# Side-chain edits in a minibinder against a Nocardia glycosyltransferase

The target was a glycosyltransferase from *Nocardia jiangxiensis*, or possibly one domain of it. Its largely helical site mixed nonpolar and charged side chains and was modelled with a three-helix, 67-residue minibinder.

Target sequence: MDIRPVAHRDAVPGLTTGLTLPPAGDRPRVLVTTGTSVGDRELFDALAQSLVEAGAEVLVTTTPDAVVERPHVHAIGFAPLAEVLPEIDLVVGAAGSGTLLATLANGTPSILLPQIADQPANAARAITHESAVLIETPEQAGPALSTLLGDDRYRAGARRLAEAIAEMPHPEDVASRIFDARPTGRV

Starting binder sequence: MEELSKEELIEKIASKFMKLVKKERGIIDEDDEEEFEEIKDELKEFLKKYSTDDLWLLFLKFVPFFN

The predicted pose of the binder on its target:
Amino acid sequence: MDIRPVAHRDAVPGLTTGLTLPPAGDRPRVLVTTGTSVGDRELFDALAQSLVEAGAEVLVTTTPDAVVERPHVHAIGFAPLAEVLPEIDLVVGAAGSGTLLATLANGTPSILLPQIADQPANAARAITHESAVLIETPEQAGPALSTLLGDDRYRAGARRLAEAIAEMPHPEDVASRIFDARPTGRV
Amino acid sequence: MEELSKEELIEKIASKFMKLVKKERGIIDEDDEEEFEEIKDELKEFLKKYSTDDLWLLFLKFVPFFN
């Protein structure tokens, strides 16, 4: 089931990186940003297939050679997430700290498939705040997309986290506060 | 799924922050090390005012700074 917000999505002309996003029509734009190895290609293809079956227009952050191009699946290369995310309805990723920060700061909900390192802990937190849905296999991505877009909770949760992130002090401000109290030099 | 505790988040943020500070200033002698430990303790006390959820968000926001 495909649901709102379904504003018509025209092509996005050249971003700062020179990237043009293809039109999505009434389809939700879903960004898939997971790994780049050969095994990741099989993962990307499985994720993309499930998402397309659920009605998504899928963008994959990889080179064209690393994914099978097909209707509604586009390899867009490596682009700064902050420039792409305003045009994205949902992110599918591993919950790496950098990607998750960019996604949440933009108020964008996620489908999370965590693997290693901080990813499981990040995923647990994002899920607790109702900003994400957890999947364990790529075939679950389509059903998760339908669940996530069918329920305003997830977009609302992601937006609340975006507001909270915006209120957090910037690291430079924290550094200045600590070093100004102990003025031995510059940061 | 395993979530970091408040104490674990505070230590993680403070340790990564101090690693960057040491890189910027260089370690010269034992007096510098004592100063860095005092700074780390001060940062940890500052971080205690945040909830665990806010510490998680703060850590995420600091990730680009740590790299």

All structures and outcomes here were computed rather than measured, and real binding may differ. Each variant was made from, and compared with, the best design so far, termed the working design; only improvements were carried forward.

## R25S

R25, in binder helix 1, only grazed target F179. The R25S variant was predicted to bind about as strongly as the working design. Serine instead brushed target V187, suggesting that neither side chain contributed much.

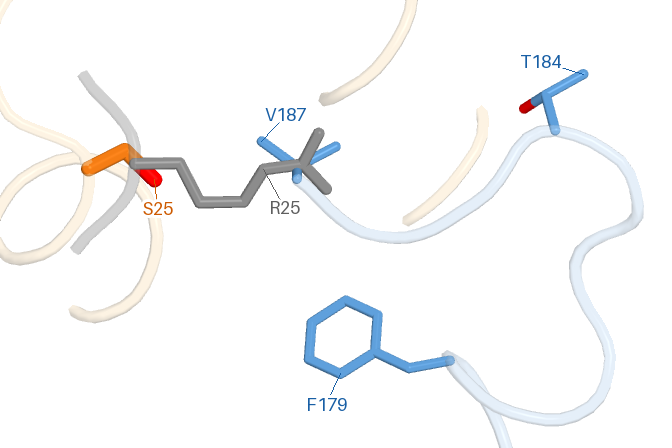
R25S with target F179 and V187, showing the old side chain in gray, the new in orange and target residues in blue. Each close-up shows one of several predicted models, with close polar atoms joined by dashes; only those that persist from model to model count as bonds in the text.

## M1L

The binder's N-terminal M1 rested against target A124. Introduced into the working design, M1L produced a gain in predicted binding and was kept. Leucine retained that contact and added target P120, A123 and L134, so its compact, branched shape probably suited this nonpolar patch.

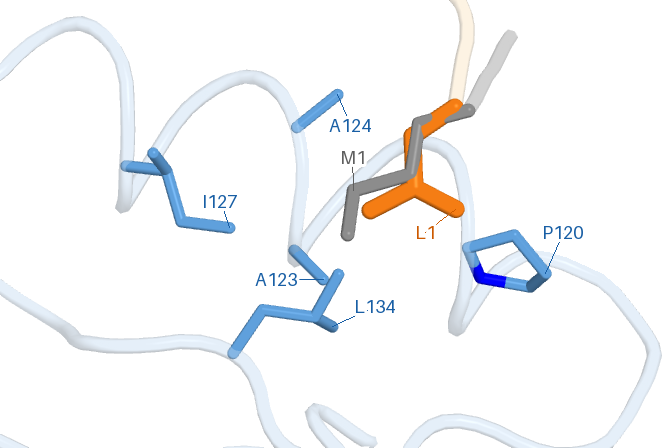
M1L with target P120, A123, A124 and L134.

## L60M

L60, in binder helix 3, lay against target S97 and L101. Compared with the working design, L60M produced looser modelled binding. Methionine also reached target L100, but binder P64 lost contact with target G98. The more flexible chain may have fitted less well despite its reach.

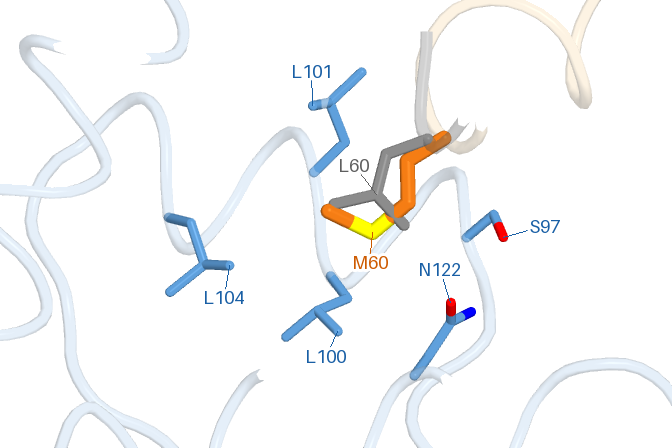
L60M with target S97, L100 and L101.

## E35D

E35, in binder helix 2, made marginal contact with target R182. With E35D, predicted affinity was neither gained nor lost. Aspartate kept both the charge and the faint contact, consistent with a peripheral position.

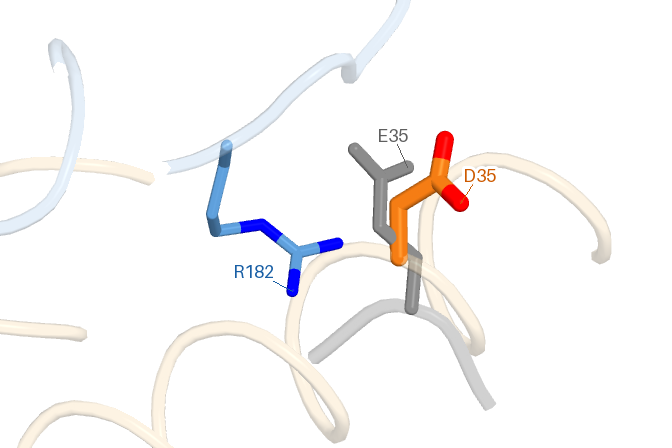
E35D with target R182.

## E35D+T52E

Binder E35 and T52, the latter in helix 3, scarcely reached target R182 and R125, respectively. When E35D+T52E was introduced, predicted affinity held. Binder D35 remained marginal, while E52 formed a salt bridge with target R125. That arginine already had acidic partners on the binder, so another perhaps added little.

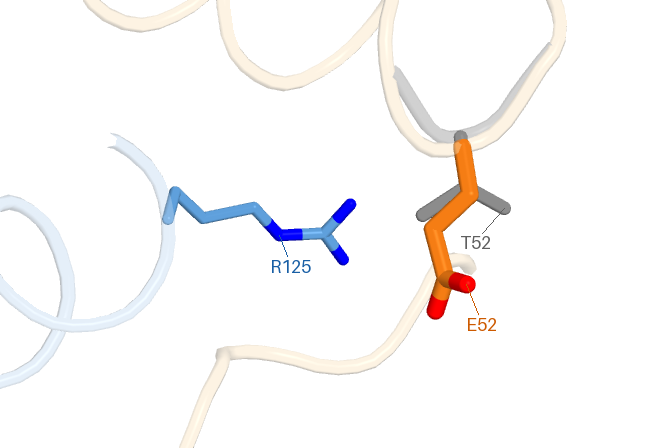
T52E with target R125.

## L58F

L58, in binder helix 3, contacted target M168 and P169. Weaker binding was computed for L58F. The ring extended to target P171 and V174, but binder F62 lost its contact with V174, and binder P64 left target G98. The added bulk may have displaced neighboring side chains.

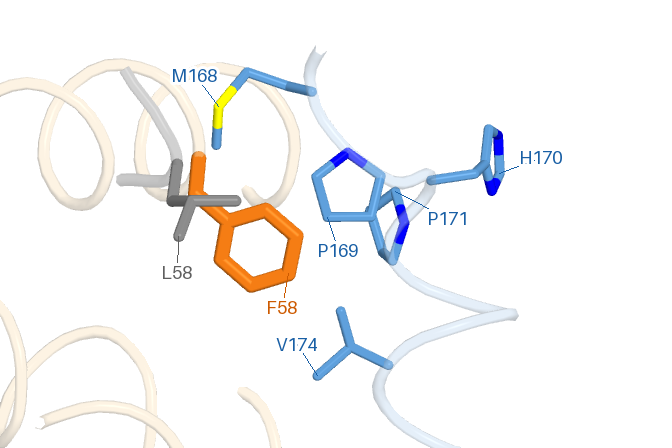
L58F with target M168, P169, P171 and V174.

## L1W

Binder L1 sat among target P120, A123, A124 and L134. The L1W variant was predicted to bind far less strongly than the working design. Of those partners, tryptophan kept only P120. The patch apparently accommodated methionine and preferred leucine, but could not seat a large, rigid indole.

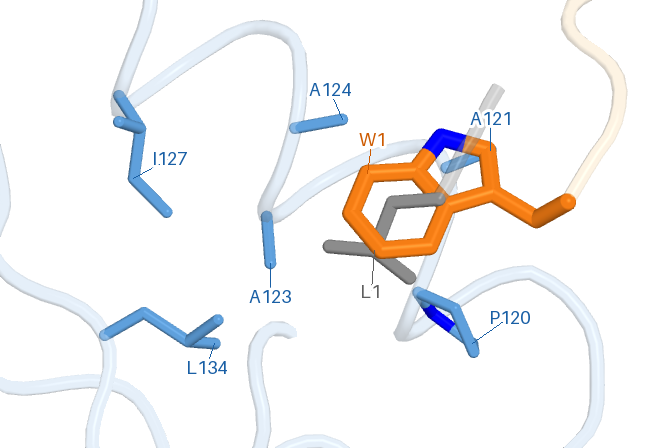
L1W with target P120, A123, A124 and L134.

## L57V+F59Y

In binder helix 3, L57 touched target A164, I165 and M168, while F59 touched target D118. Together, L57V+F59Y produced no net change in predicted binding. Valine kept the same partners, and tyrosine added a hydrogen bond to target D118, but binder K12 lost its salt bridge to that aspartate. Gains and losses may have cancelled.

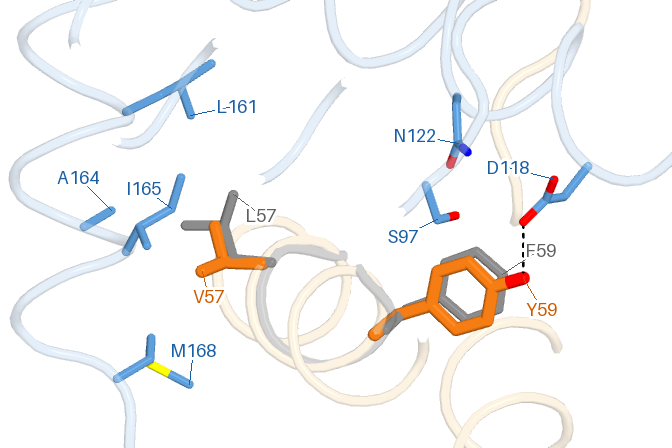
L57V+F59Y with target D118, A164, I165 and M168.

## W56D+L60M

W56, in binder helix 3, hydrogen-bonded to target N122 and lay against R125, A126, H129 and L161; binder L60 met target S97 and L101. W56D+L60M produced much looser modelled binding than the working design. The binder could no longer be placed reliably on the target. Replacing a well-enclosed ring with a small acid was plausibly costly, although L60M had been unfavorable alone and W56D was not isolated.

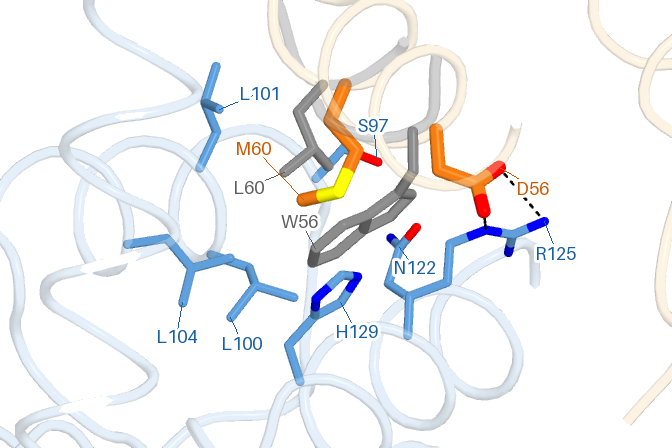
W56D+L60M with target S97, L101, N122, R125 and H129.

## L60R+P64V

Binder L60 contacted target S97 and L101, and binder P64, a turn further along, contacted target S97 and G98. As a result of L60R+P64V, much predicted affinity was lost. Arginine retained only target L101, valine found no stable partner, and binder K12 and F59 both left target D118. A charge beside nonpolar surface, the loss of proline's close fit, or both could have been responsible.

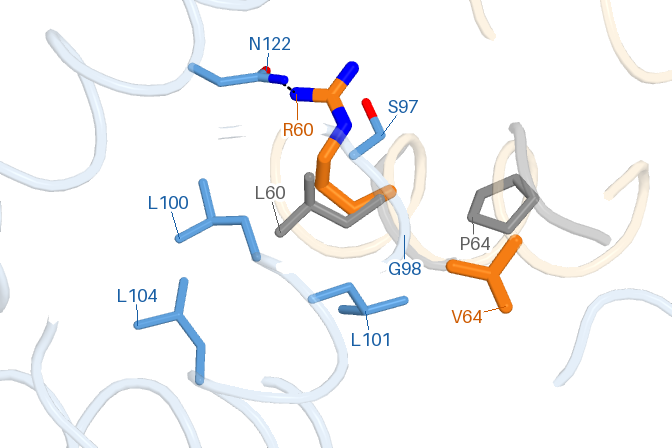
L60R+P64V with target S97, G98 and L101.

## F59P

Binder F59 leaned against target D118. When F59P was introduced, predicted affinity fell sharply, and no dependable bound arrangement emerged. Tyrosine had been tolerated here alongside L57V, whereas proline removed both the aromatic ring and a backbone hydrogen-bond donor, probably distorting helix 3.

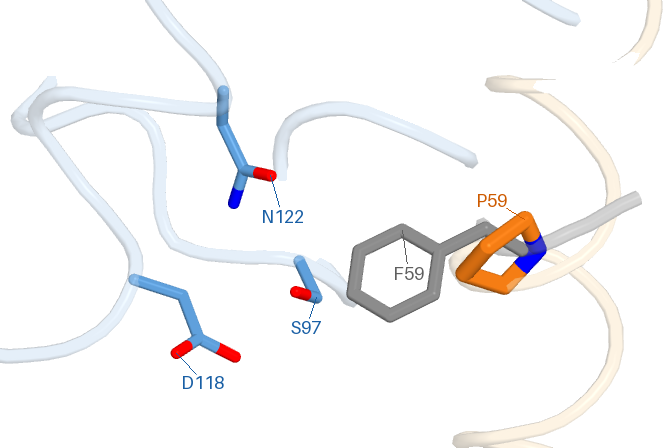
F59P with target S97, D118 and N122.

## E42M+L57W

E42, in binder helix 2, formed a salt bridge with target R182, while binder L57 touched target A164, I165 and M168. Far weaker binding was computed for E42M+L57W. Methionine exchanged the salt bridge for packing against target I178, A181 and R182. Tryptophan kept target I165 and reached L104, R125, H129 and L161, while the binder's N-terminus lost contacts. The missing charge pair or crowding near binder W56 could explain the result, but the edits were not separated.

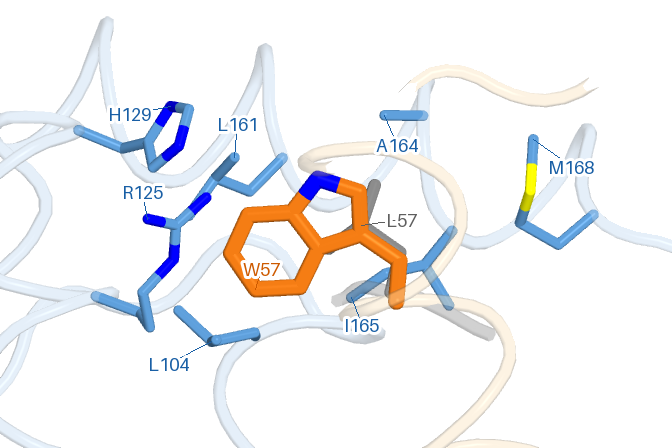
L57W with target L104, R125, H129, L161 and I165.

## F17I

F17, in binder helix 1, lay against target A175 and F179. The F17I variant was expected to bind less strongly than the working design. Isoleucine made no persistent target contact, presumably because it lacked the ring's reach.

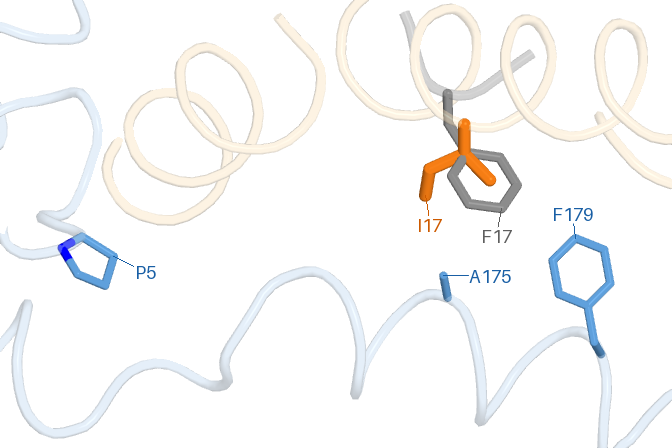
F17I with target A175 and F179.

## E24D+N67G

Neither binder E24, in helix 1, nor the C-terminal N67 consistently touched the target. E24D+N67G produced no net change in predicted binding. Both replacements also lacked lasting contacts, which probably explained their tolerance.

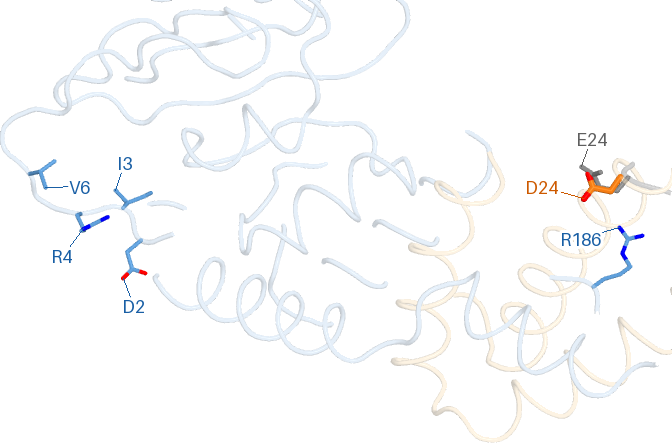
E24D with target D2, R4 and R186.

## E3A+L4Y

In the binder's N-terminal loop, E3 packed against target A124 and R125, formed a salt bridge with the latter and hydrogen-bonded to target T128. Binder L4 touched target A121 and made a backbone hydrogen bond to R125. Compared with the working design, E3A+L4Y produced tighter modelled binding, and both edits were kept. Tyrosine preserved leucine's interactions while adding packing and a hydrogen bond with target D118; alanine gave up glutamate's polar bonds. The tyrosine contacts may have outweighed that loss, but neither edit was tested alone.

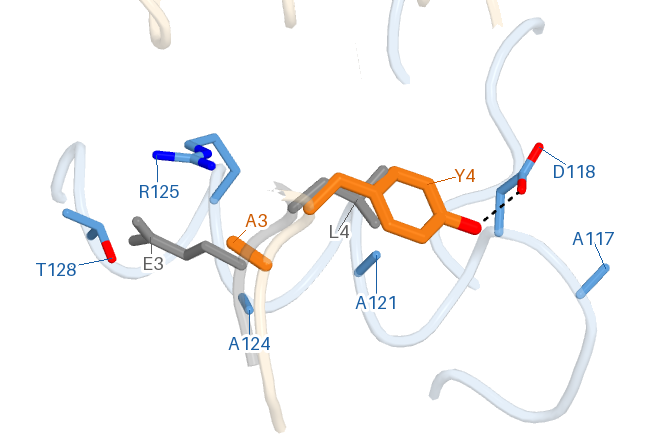
E3A+L4Y with target D118, A121, R125 and T128.

## F62V

F62, in binder helix 3, contacted target P171 and V174. As a result of F62V, predicted affinity was gained, and the edit was kept. Valine touched only target P171, but in binder helix 1, F17 now reached that proline, and L20 and E24 met target F179. The smaller side chain may have let helix 1 settle closer.

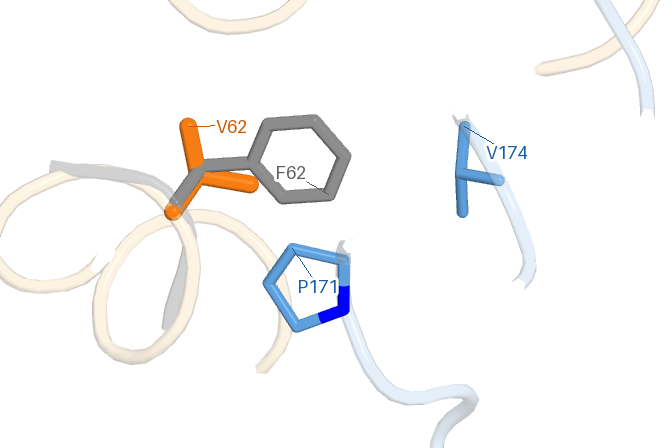
F62V with target P171 and V174.

## The final design: M1L+E3A+L4Y+F62V

The best design carried M1L+E3A+L4Y+F62V. Its interface was modelled with confidence, and its predicted binding was far better than that of the starting binder.

Final binder sequence: LEAYSKEELIEKIASKFMKLVKKERGIIDEDDEEEFEEIKDELKEFLKKYSTDDLWLLFLKVVPFFN

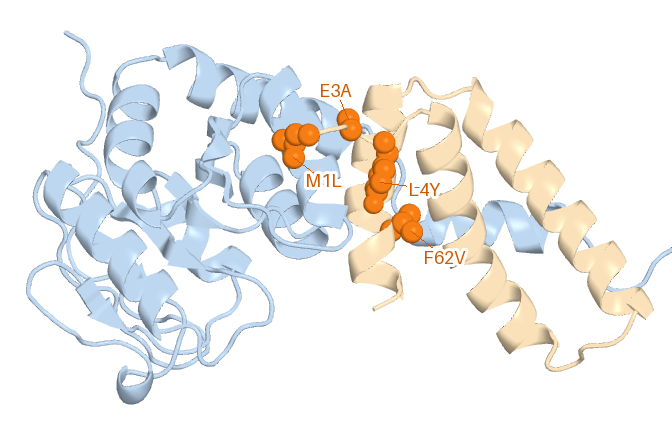
The final complex, with the target in pale blue, the binder in pale orange and side chains that differ from the start as orange spheres.

The predictions favored an interface built on binder helix 3. Its central residues were W56, offering a large ring and a hydrogen bond to target N122, and L60, preferred over methionine beside target L101. Modest aliphatic side chains suited binder positions 57, 58 and 62, and an aromatic ring suited 59. Binder D53 and E42 paired with target R125 and R182, and binder K61 bonded to the target backbone, although none was tested singly. Elsewhere on the binder, the predictions favored leucine at 1, phenylalanine at 17, and alanine at 3 together with tyrosine at 4, which reached target D118.

They disfavored bulky rings at binder positions 1 and 58, isoleucine at 17 and proline at 59, as well as the paired edits that put a charge at 56 or 60 or tryptophan at 57. Edits at the periphery made little difference, and extra contacts alone were not enough: the predictions appeared to favor side chains sized to leave room for their neighbors.